The target is a nuclear transport factor 2 family protein from Streptomyces acidiscabies.

Target sequence: MPDEAACKRMVVDYAERINAGDIEGVLDLFTDDVVFADPVGRPPMVGKGDLRRHLELAVECGTHEVPGPPVSSMDERFVAVYSTITVQRPKPMTFRVIGIVELDENGLGVKVDAYWGVTDVTIEEFATVTGPEGVRA

Starting binder, a 76-residue minibinder: MLSKEEEKKIIKKIKKYLKKEFGNNSEFDEILDKLKGRYAFFLMLEVIIVIKNLDGEERIKKVEKVLKRYVYYEKR

Modelled complex:
């Protein structure tokens, strides 16, 4: 059964393994029937087959994920993390993402909900260095 | 996106969105018809960002440039 530290470690491991291009290592963090919504509001990926294809594209695109401090739930079944995610292909983009992971009793991810919308994506030529139009994008 | 069907649906959504914003534009349709859709989700994001951050004639010119760039990106 996972404790809070193990729950928090899972999302840190996820980021480290993606950043290393370790697709099999990322898949090992999840159940076979994982449901992964990225972003929430679009059809989720279901199962490791769909997730593998997503991860292959993410690695090809040069994805780099920097997690902030994870926050766990009192029942030790959920972990939430605010991450800054960059891709380099097709062009540089930055995503501000809140991920919520539901874990089973073995500490494997059964569900991921990644929250971000269009205004949470930054493309360098539209990035605001300063000023009032700096909606938390 | 991962599914070829999903990629095609996103291209169709981009076409509908651009028609709603700018009316019929045969050049946009011609360029969009060249796309296989590998980066369709990223294209949709960038088109929306362009439309939200620019005004007037600059929007149309920038959208056209973005569409052409994505045809190029798919060749790599």
């Amino acid at each position: 059964m996972p404790d809070e530290a193990a729950c928090k470690r899972m999302v840190v491991d996820y980021a480290e393994r993606i950043n290393a291009g370790d697709i099999e290592g990322v898949l090992d963090l999840f159940t076979d029937d994982v449901v992964f919504a990225d972003p929430v509001g679009r059809p989720p990926m279901v199962g490791k087959g769909d997730l593998r294809r997503h991860l292959e594209l993410a690695v090809e695109c040069g994805t780099h994920e920097v997690p902030g401090p994870p926050v766990s739930s009192m029942d030790e079944r959920f972990v939430a993390v605010y991450s800054t995610i960059t891709v380099q292909r097709p062009k540089p983009m930055t995503f501000r993402v809140i991920g919520i992971v539901e874990l089973d009793e073995n500490g494997l991810g059964v569900k991921v909900d990644a929250y971000w919308g269009v205004t949470d994506v930054t493309i360098e030529e539209f990035a605001t260095v300063t000023g009032p139009e700096g909606v938390r994008a | 996106m991962l599914s070829k069907e999903e990629e095609k649906k996103i291209i169709k959504k981009i076409k509908k969105y651009l028609k709603k914003e700018f009316g019929n534009n045969s050049e946009f349709d011609e360029i969009l018809d060249k796309l296989k859709g590998r980066y369709a989700f990223f294209l949709m994001l960038e088109v929306i960002i362009v439309i939200k951050n620019l005004d007037g004639e600059e929007r149309i010119k920038k959208v056209e440039k973005v569409l052409k760039r994505y045809v190029y990106y798919e060749k790599r």

Every structure and outcome here comes from a model's prediction, with nothing measured at the bench.

Does E46R send predicted binding up, down, or leave it flat? Flat. In the binder's third helix, E46 forms a salt bridge with target K91 but sits near the like-charged target E125. Arginine bridges to E125 instead, hydrogen-bonds to the backbone of target K91 and P92, and adds packing on M93. With some packing gained and some lost elsewhere, it looks like an even trade, and the starting design remains the running best.

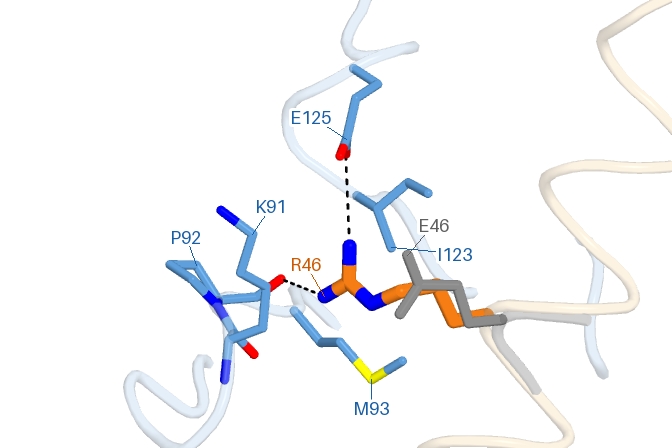
E46R, with the old side chain in gray, the new one in orange, and target K91, P92, M93, I123 and E125 in blue. Dashes in these pictures mark polar contacts in a single prediction; a bond that most other predictions lack is treated as absent in the text.

Where does Y39S land relative to the running best? Far below it in the prediction. Binder Y39, in a loop, rests against target P90, while the serine variant has no reliable pose. Aromatic rings stack well on proline, and serine is probably too small to stand in.

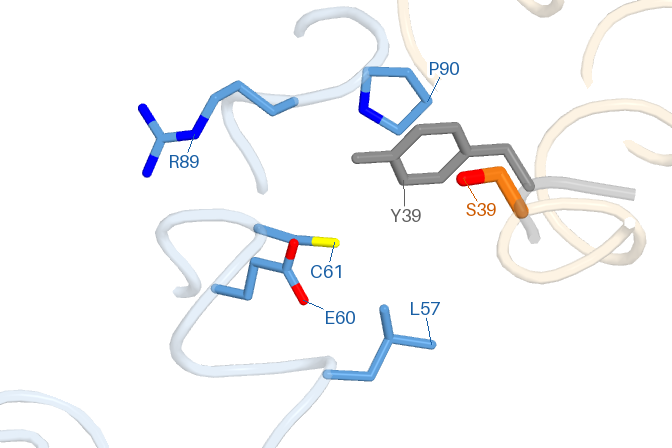
Y39S beside target L57, E60, C61, R89 and P90.

E6M, Y39E and E46I together: keep or toss? Toss, since predicted binding is far worse. Binder E6, in the first helix, has no lasting contact to lose, but the other changes remove the ring on target P90 and the charge paired with K91. The model cannot place this variant confidently, and the blame can't be divided among the three.

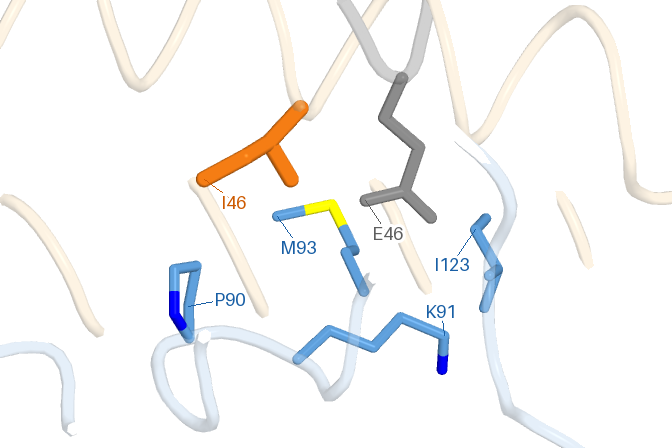
E46I beside target P90, K91, M93 and I123.

Is K52R predicted to make a stronger binder, a weaker one, or no difference? A stronger one, and it becomes the running best. Lysine at this third-helix position makes no steady contact, whereas arginine lies against target V118. The charge is the same, so arginine's longer reach and broad, flat tip may be what helps. Elsewhere, binder M1 meets target L57, and binder L54 leaves target F126.

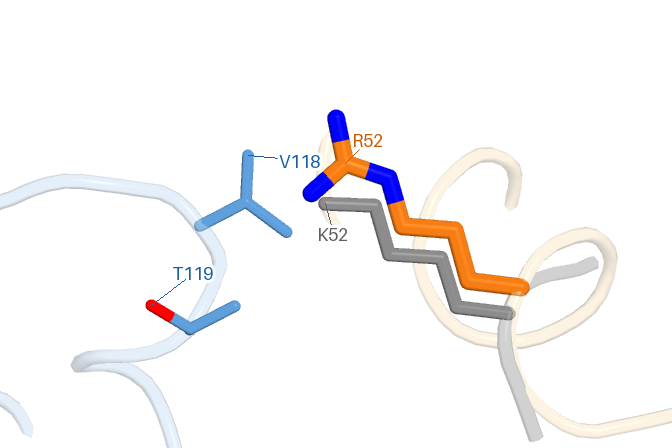
K52R beside target V118 and T119.

Does the N53D variant hold the target more tightly? Seemingly not; its predicted grip loosens. Binder N53, late in the third helix, packs against target F126. Aspartate loses that contact, and binder R52 slips off target V118. A negative charge is plausibly a poorer neighbor for a phenyl ring than a neutral amide is.

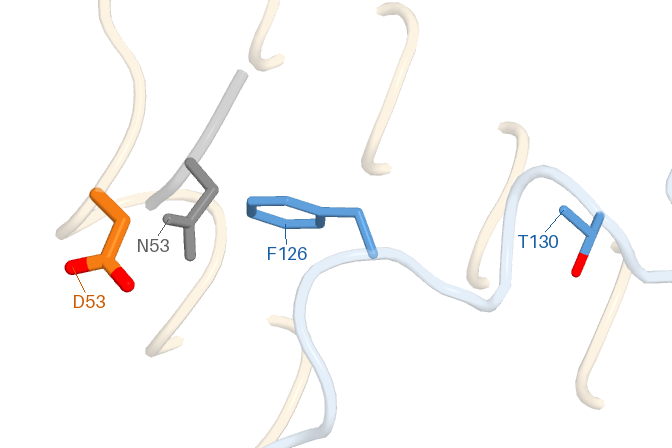
N53D beside target F126 and T130.

Is I10V a gain-of-affinity change? No, predicted affinity is about the same. In the binder's first helix, I10 only grazes target R42, and valine falls short of it. So faint a contact probably contributes little, and I10 stays.

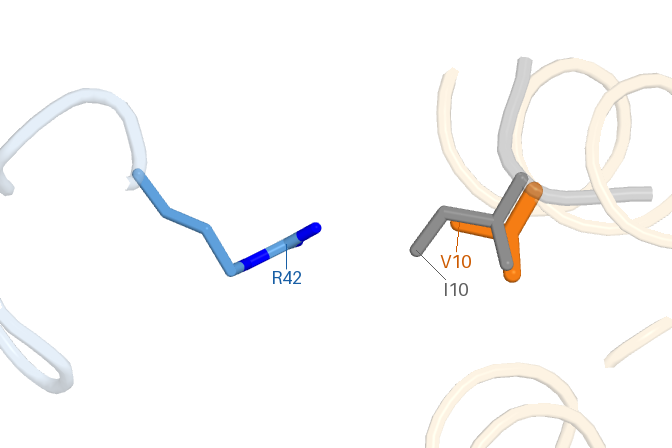
I10V beside target R42.

Up, down, or flat for F42Y, N53W and Y70I together? Sharply down in the prediction, with no dependable pose. Binder F42, in the third helix, sits in a largely nonpolar target patch around M93 and F95, where tyrosine brings a hydroxyl. Tryptophan adds bulk by target F126, and Y70I takes a fourth-helix ring away from target P90. Any of these could be responsible.

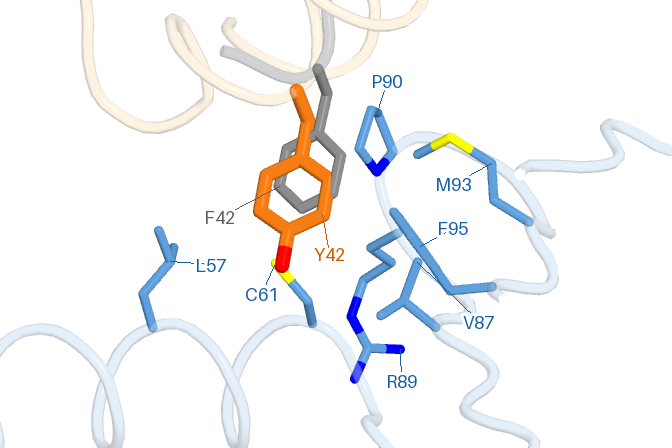
F42Y among target L57, C61, V87, R89, P90, M93 and F95.

How does E46W compare with the running best? It is predicted to fall far below. Glutamate lies along target K91 and I123 and pairs with the lysine's charge, but with tryptophan the model finds no convincing arrangement. Since arginine is tolerated, the site may need a flexible, charged side chain that a rigid ring cannot imitate.

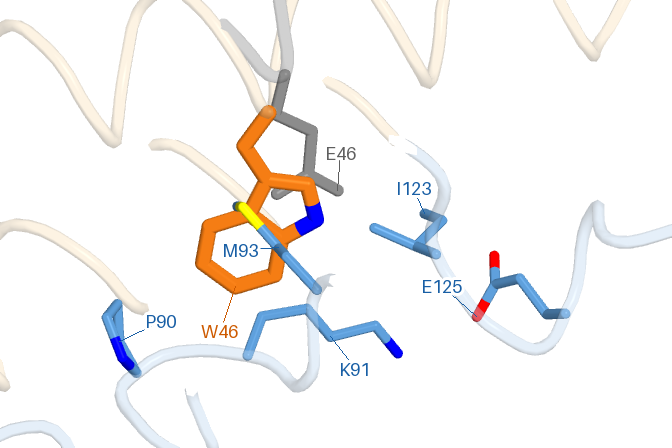
E46W beside target P90, K91, M93, I123 and E125.

Keep or toss L45F? Toss; modelled binding gets much worse. From the third helix, L45 nestles against target F95 and W116. Phenylalanine still touches W116 but trades F95 for V118. Both side chains are hydrophobic, so shape is the likely problem, with the ring unable to sit where leucine does.

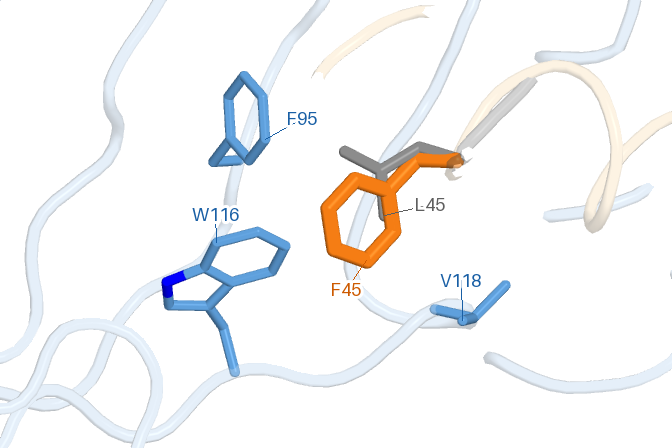
L45F beside target F95, W116 and V118.

Which bin does N53T go in: stronger, weaker, or no change? No real change is predicted, so N53 stays. Threonine only brushes target F126, and binder R52 loses target V118. Aspartate gives up much the same contacts and fares worse, which suggests its charge is the greater liability.

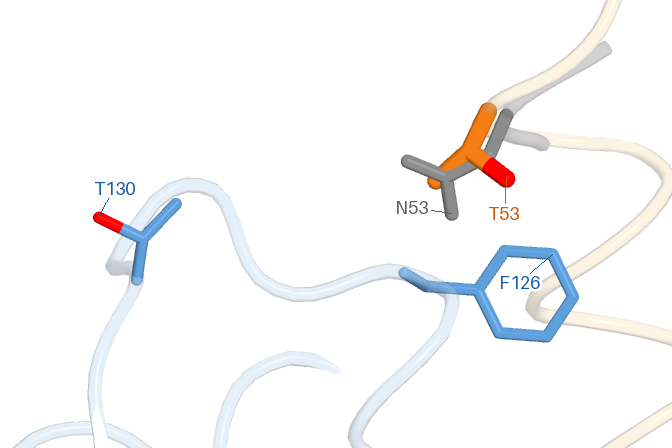
N53T beside target F126 and T130.

Does K13E tighten the binder's hold? Seemingly yes: predicted binding improves, and this is the new running best. K13, in the first helix, has no steady partner, and in the starting design it sits near the equally positive target R42. Glutamate forms a salt bridge with that arginine, the likely source of the gain. Binder F41 also picks up target P39, though binder R76 comes near the like-charged target R89.

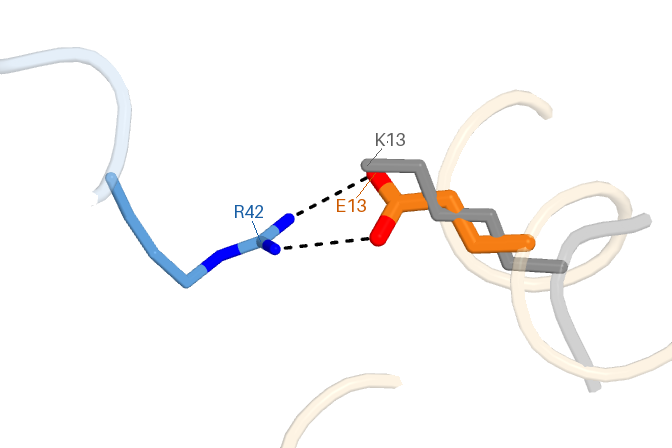
K13E beside target R42.

Does I48Y gain affinity? No, it lowers predicted affinity. Isoleucine and tyrosine both pack on target V118 from the third helix, and binder L54 even returns to target F126. The contacts don't explain the drop.

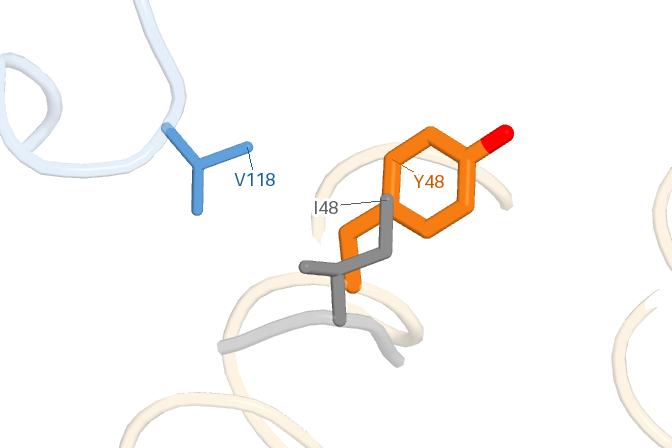
I48Y beside target V118.

Does L45I move predicted binding up, down, or neither? Neither, so leucine stays. Isoleucine keeps target F95 and W116 and adds V121, while binder I49 loses V121 and binder R52 loses V118. An aliphatic side chain of the same size appears to fill this spot equally well.

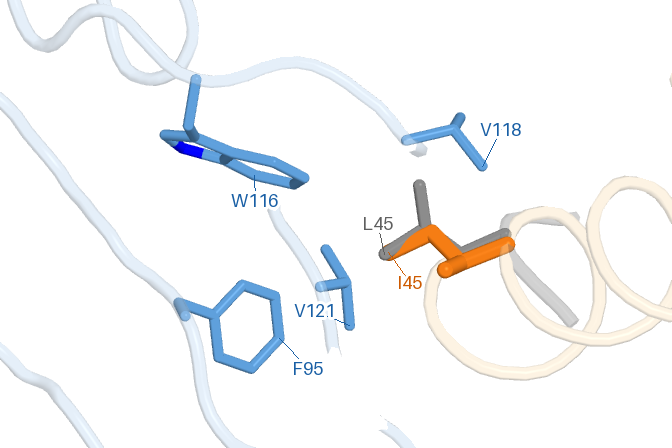
L45I beside target F95, W116, V118 and V121.

Where do F42L, I51V and Y73A together land? Above the running best in the prediction, so all three are carried forward. Binder F42 packs on target C61, P90, M93 and F95, of which leucine keeps only M93. Position 51 in the third helix has no steady contact either way. In the fourth helix, Y73 lies on target P90 and K91, while alanine just skims P90. Binder L54 gains target F126, but E46 loses its salt bridge and I123, and I49 loses V118. These mostly thinner contacts don't account for the improvement, and no single change can claim it.

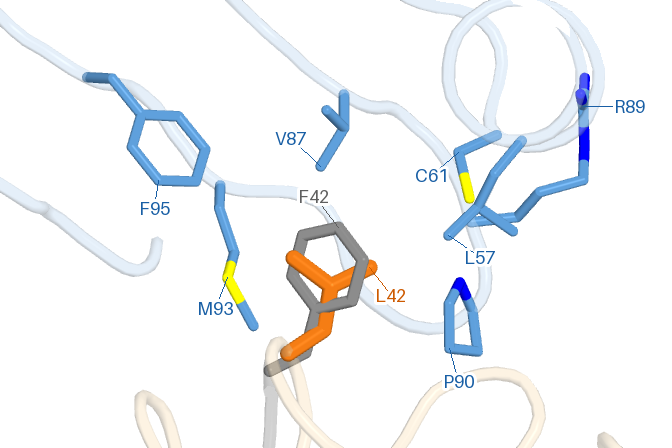
F42L among target L57, C61, V87, R89, P90, M93 and F95.

Are Y39F, F41L and E46A together worth keeping? No, predicted binding is far worse, and the pose is uncertain. In the running best, Y39 packs on target L57, C61 and P90 and hydrogen-bonds to E60, a bond that needs the hydroxyl phenylalanine lacks. F41L removes a third-helix ring from target P39, R42 and W116, and E46A shortens the side chain lying on target K91. This round can't separate their effects.

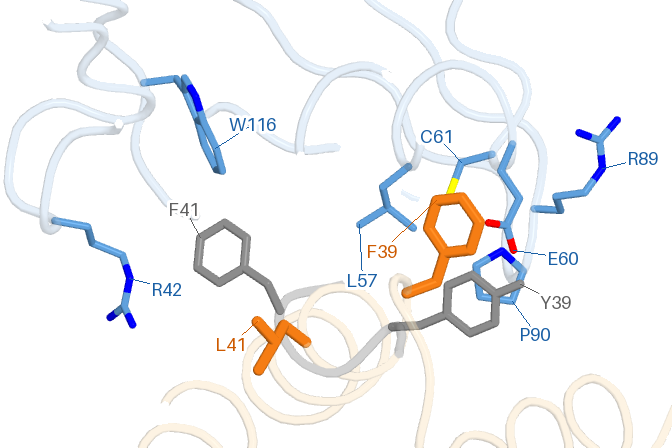
Y39F and F41L, laid onto the earlier design's pose, with target R42, L57, E60, C61, R89, P90 and W116.

Stronger, weaker, or unchanged with I10V, I49P and A73Y? Much weaker, by prediction. Binder I49 spans target V121, I123 and F126, whereas proline reaches only V118. Binder Y39 also loses target L57 and E60, and R52 loses V118. Y73's return to target P90 and the restored bridge from binder E46 to target K91 don't compensate. I10V is neutral alone in an earlier design, so the chief suspect is proline, which tends to disrupt helices, though it isn't tested by itself.

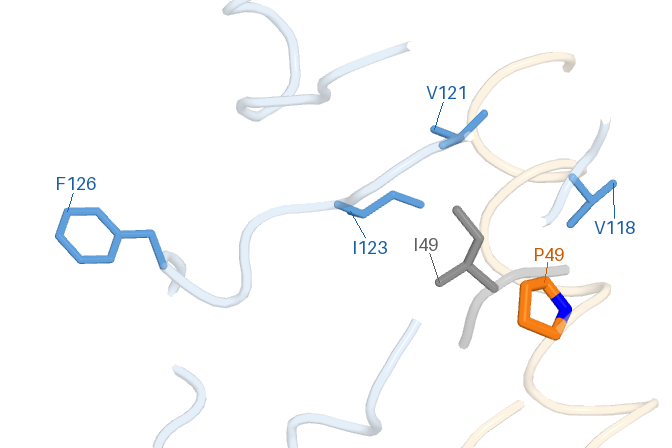
I49P beside target V118, V121, I123 and F126.

Do F41H, L42E and R52F give a tighter grip? Seemingly not; the predicted grip is far looser, with no trustworthy pose. Histidine puts a more polar ring by target P39, R42 and W116, glutamate puts a charge where leucine meets target M93, and phenylalanine replaces the arginine on target V118. Adding polarity to nonpolar contacts may be costly, but the changes are only seen together.

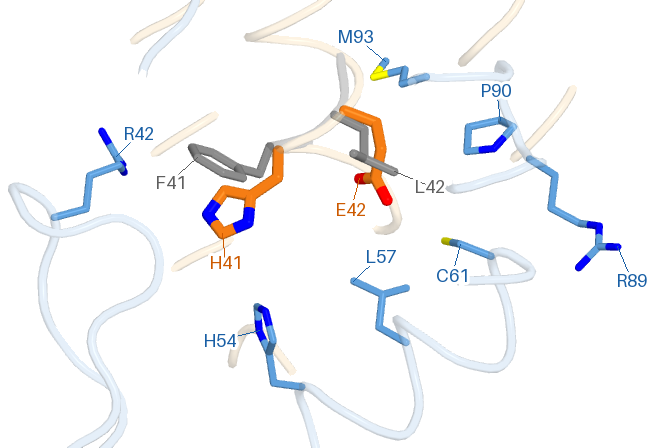
L42E and F41H, laid onto the earlier design's pose, with target R42, H54, L57, C61, R89, P90 and M93.

Is E46A on its own a gain-of-affinity change? No, predicted affinity falls steeply. Even without its salt bridge, E46 packs along target K91. Alanine makes only glancing contact with K91, M93 and I123, and binder I48 loses target V118. Side-chain length seems to matter here, and this change could be enough to explain the drop in the round combining it with Y39F and F41L.

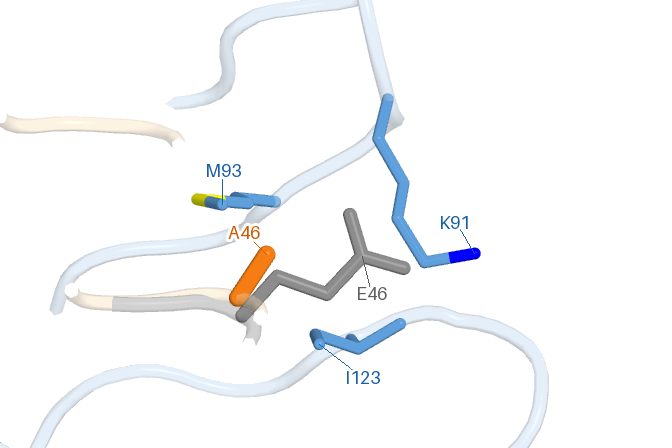
E46A beside target K91, M93 and I123.

Up, down, or flat for L45T? Down in the prediction. Threonine gives up target F95 and W116 and touches V121 instead. New packing from binder E46 to target M93 and from binder A73 to target P90 doesn't make up for it. Smaller and more polar than leucine or isoleucine, threonine probably leaves the aromatic patch underfilled.

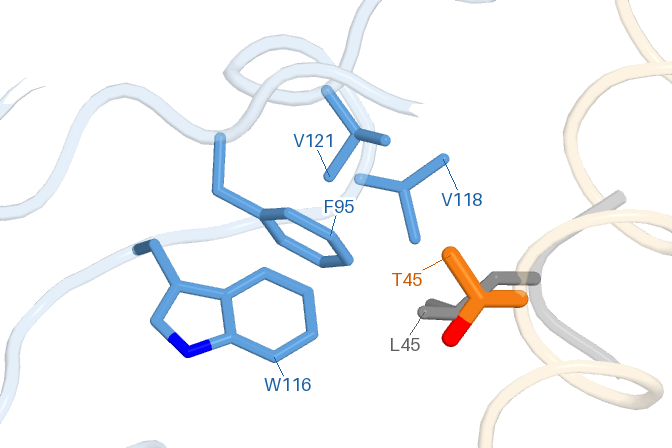
L45T beside target F95, W116, V118 and V121.

The overall best design carries K13E, F42L, I51V, K52R and Y73A. It is predicted to bind far better than the start, with a confidently modelled interface.

Final sequence: MLSKEEEKKIIKEIKKYLKKEFGNNSEFDEILDKLKGRYAFLLMLEVIIVVRNLDGEERIKKVEKVLKRYVYAEKR

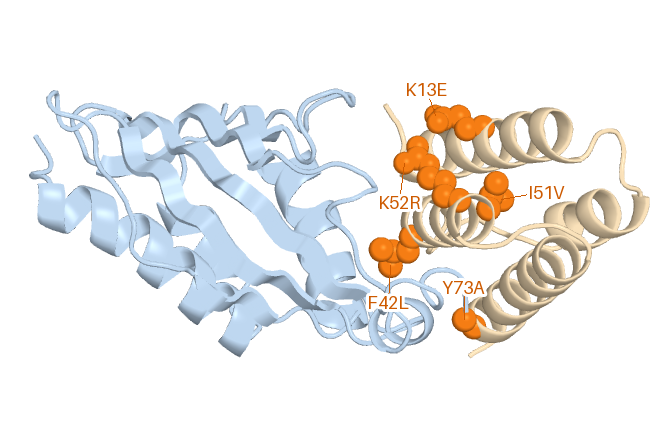
The whole final complex, with the target in pale blue, the binder in pale orange, and side chains that differ from the start as orange spheres.

So what does this target want? The predictions favor a binder whose third helix lays nonpolar side chains across it: F41 on target P39, R42 and W116, L42 on M93, I48 on V118, and I49 on V121, I123 and F126. Binder position 45 does best with leucine or isoleucine, which reach both target F95 and W116. Position 46 favors a long, flexible, charged side chain along target K91, with either sign tolerated.

Around that core, the predictions favor tyrosine at binder position 39 against target P90, glutamate at 13 opposite target R42, arginine at 52 on target V118, and a neutral residue such as asparagine or threonine at 53 by target F126. The final model also pairs binder R38 with target E60 and binder K62 with target E125, though neither is varied.

The changes to avoid, by prediction, are serine at binder position 39, phenylalanine or threonine at 45, alanine or tryptophan at 46, tyrosine at 48 and aspartate at 53. Proline at 49 and polar side chains at 41 or 42 also look risky, though they appear only alongside other changes.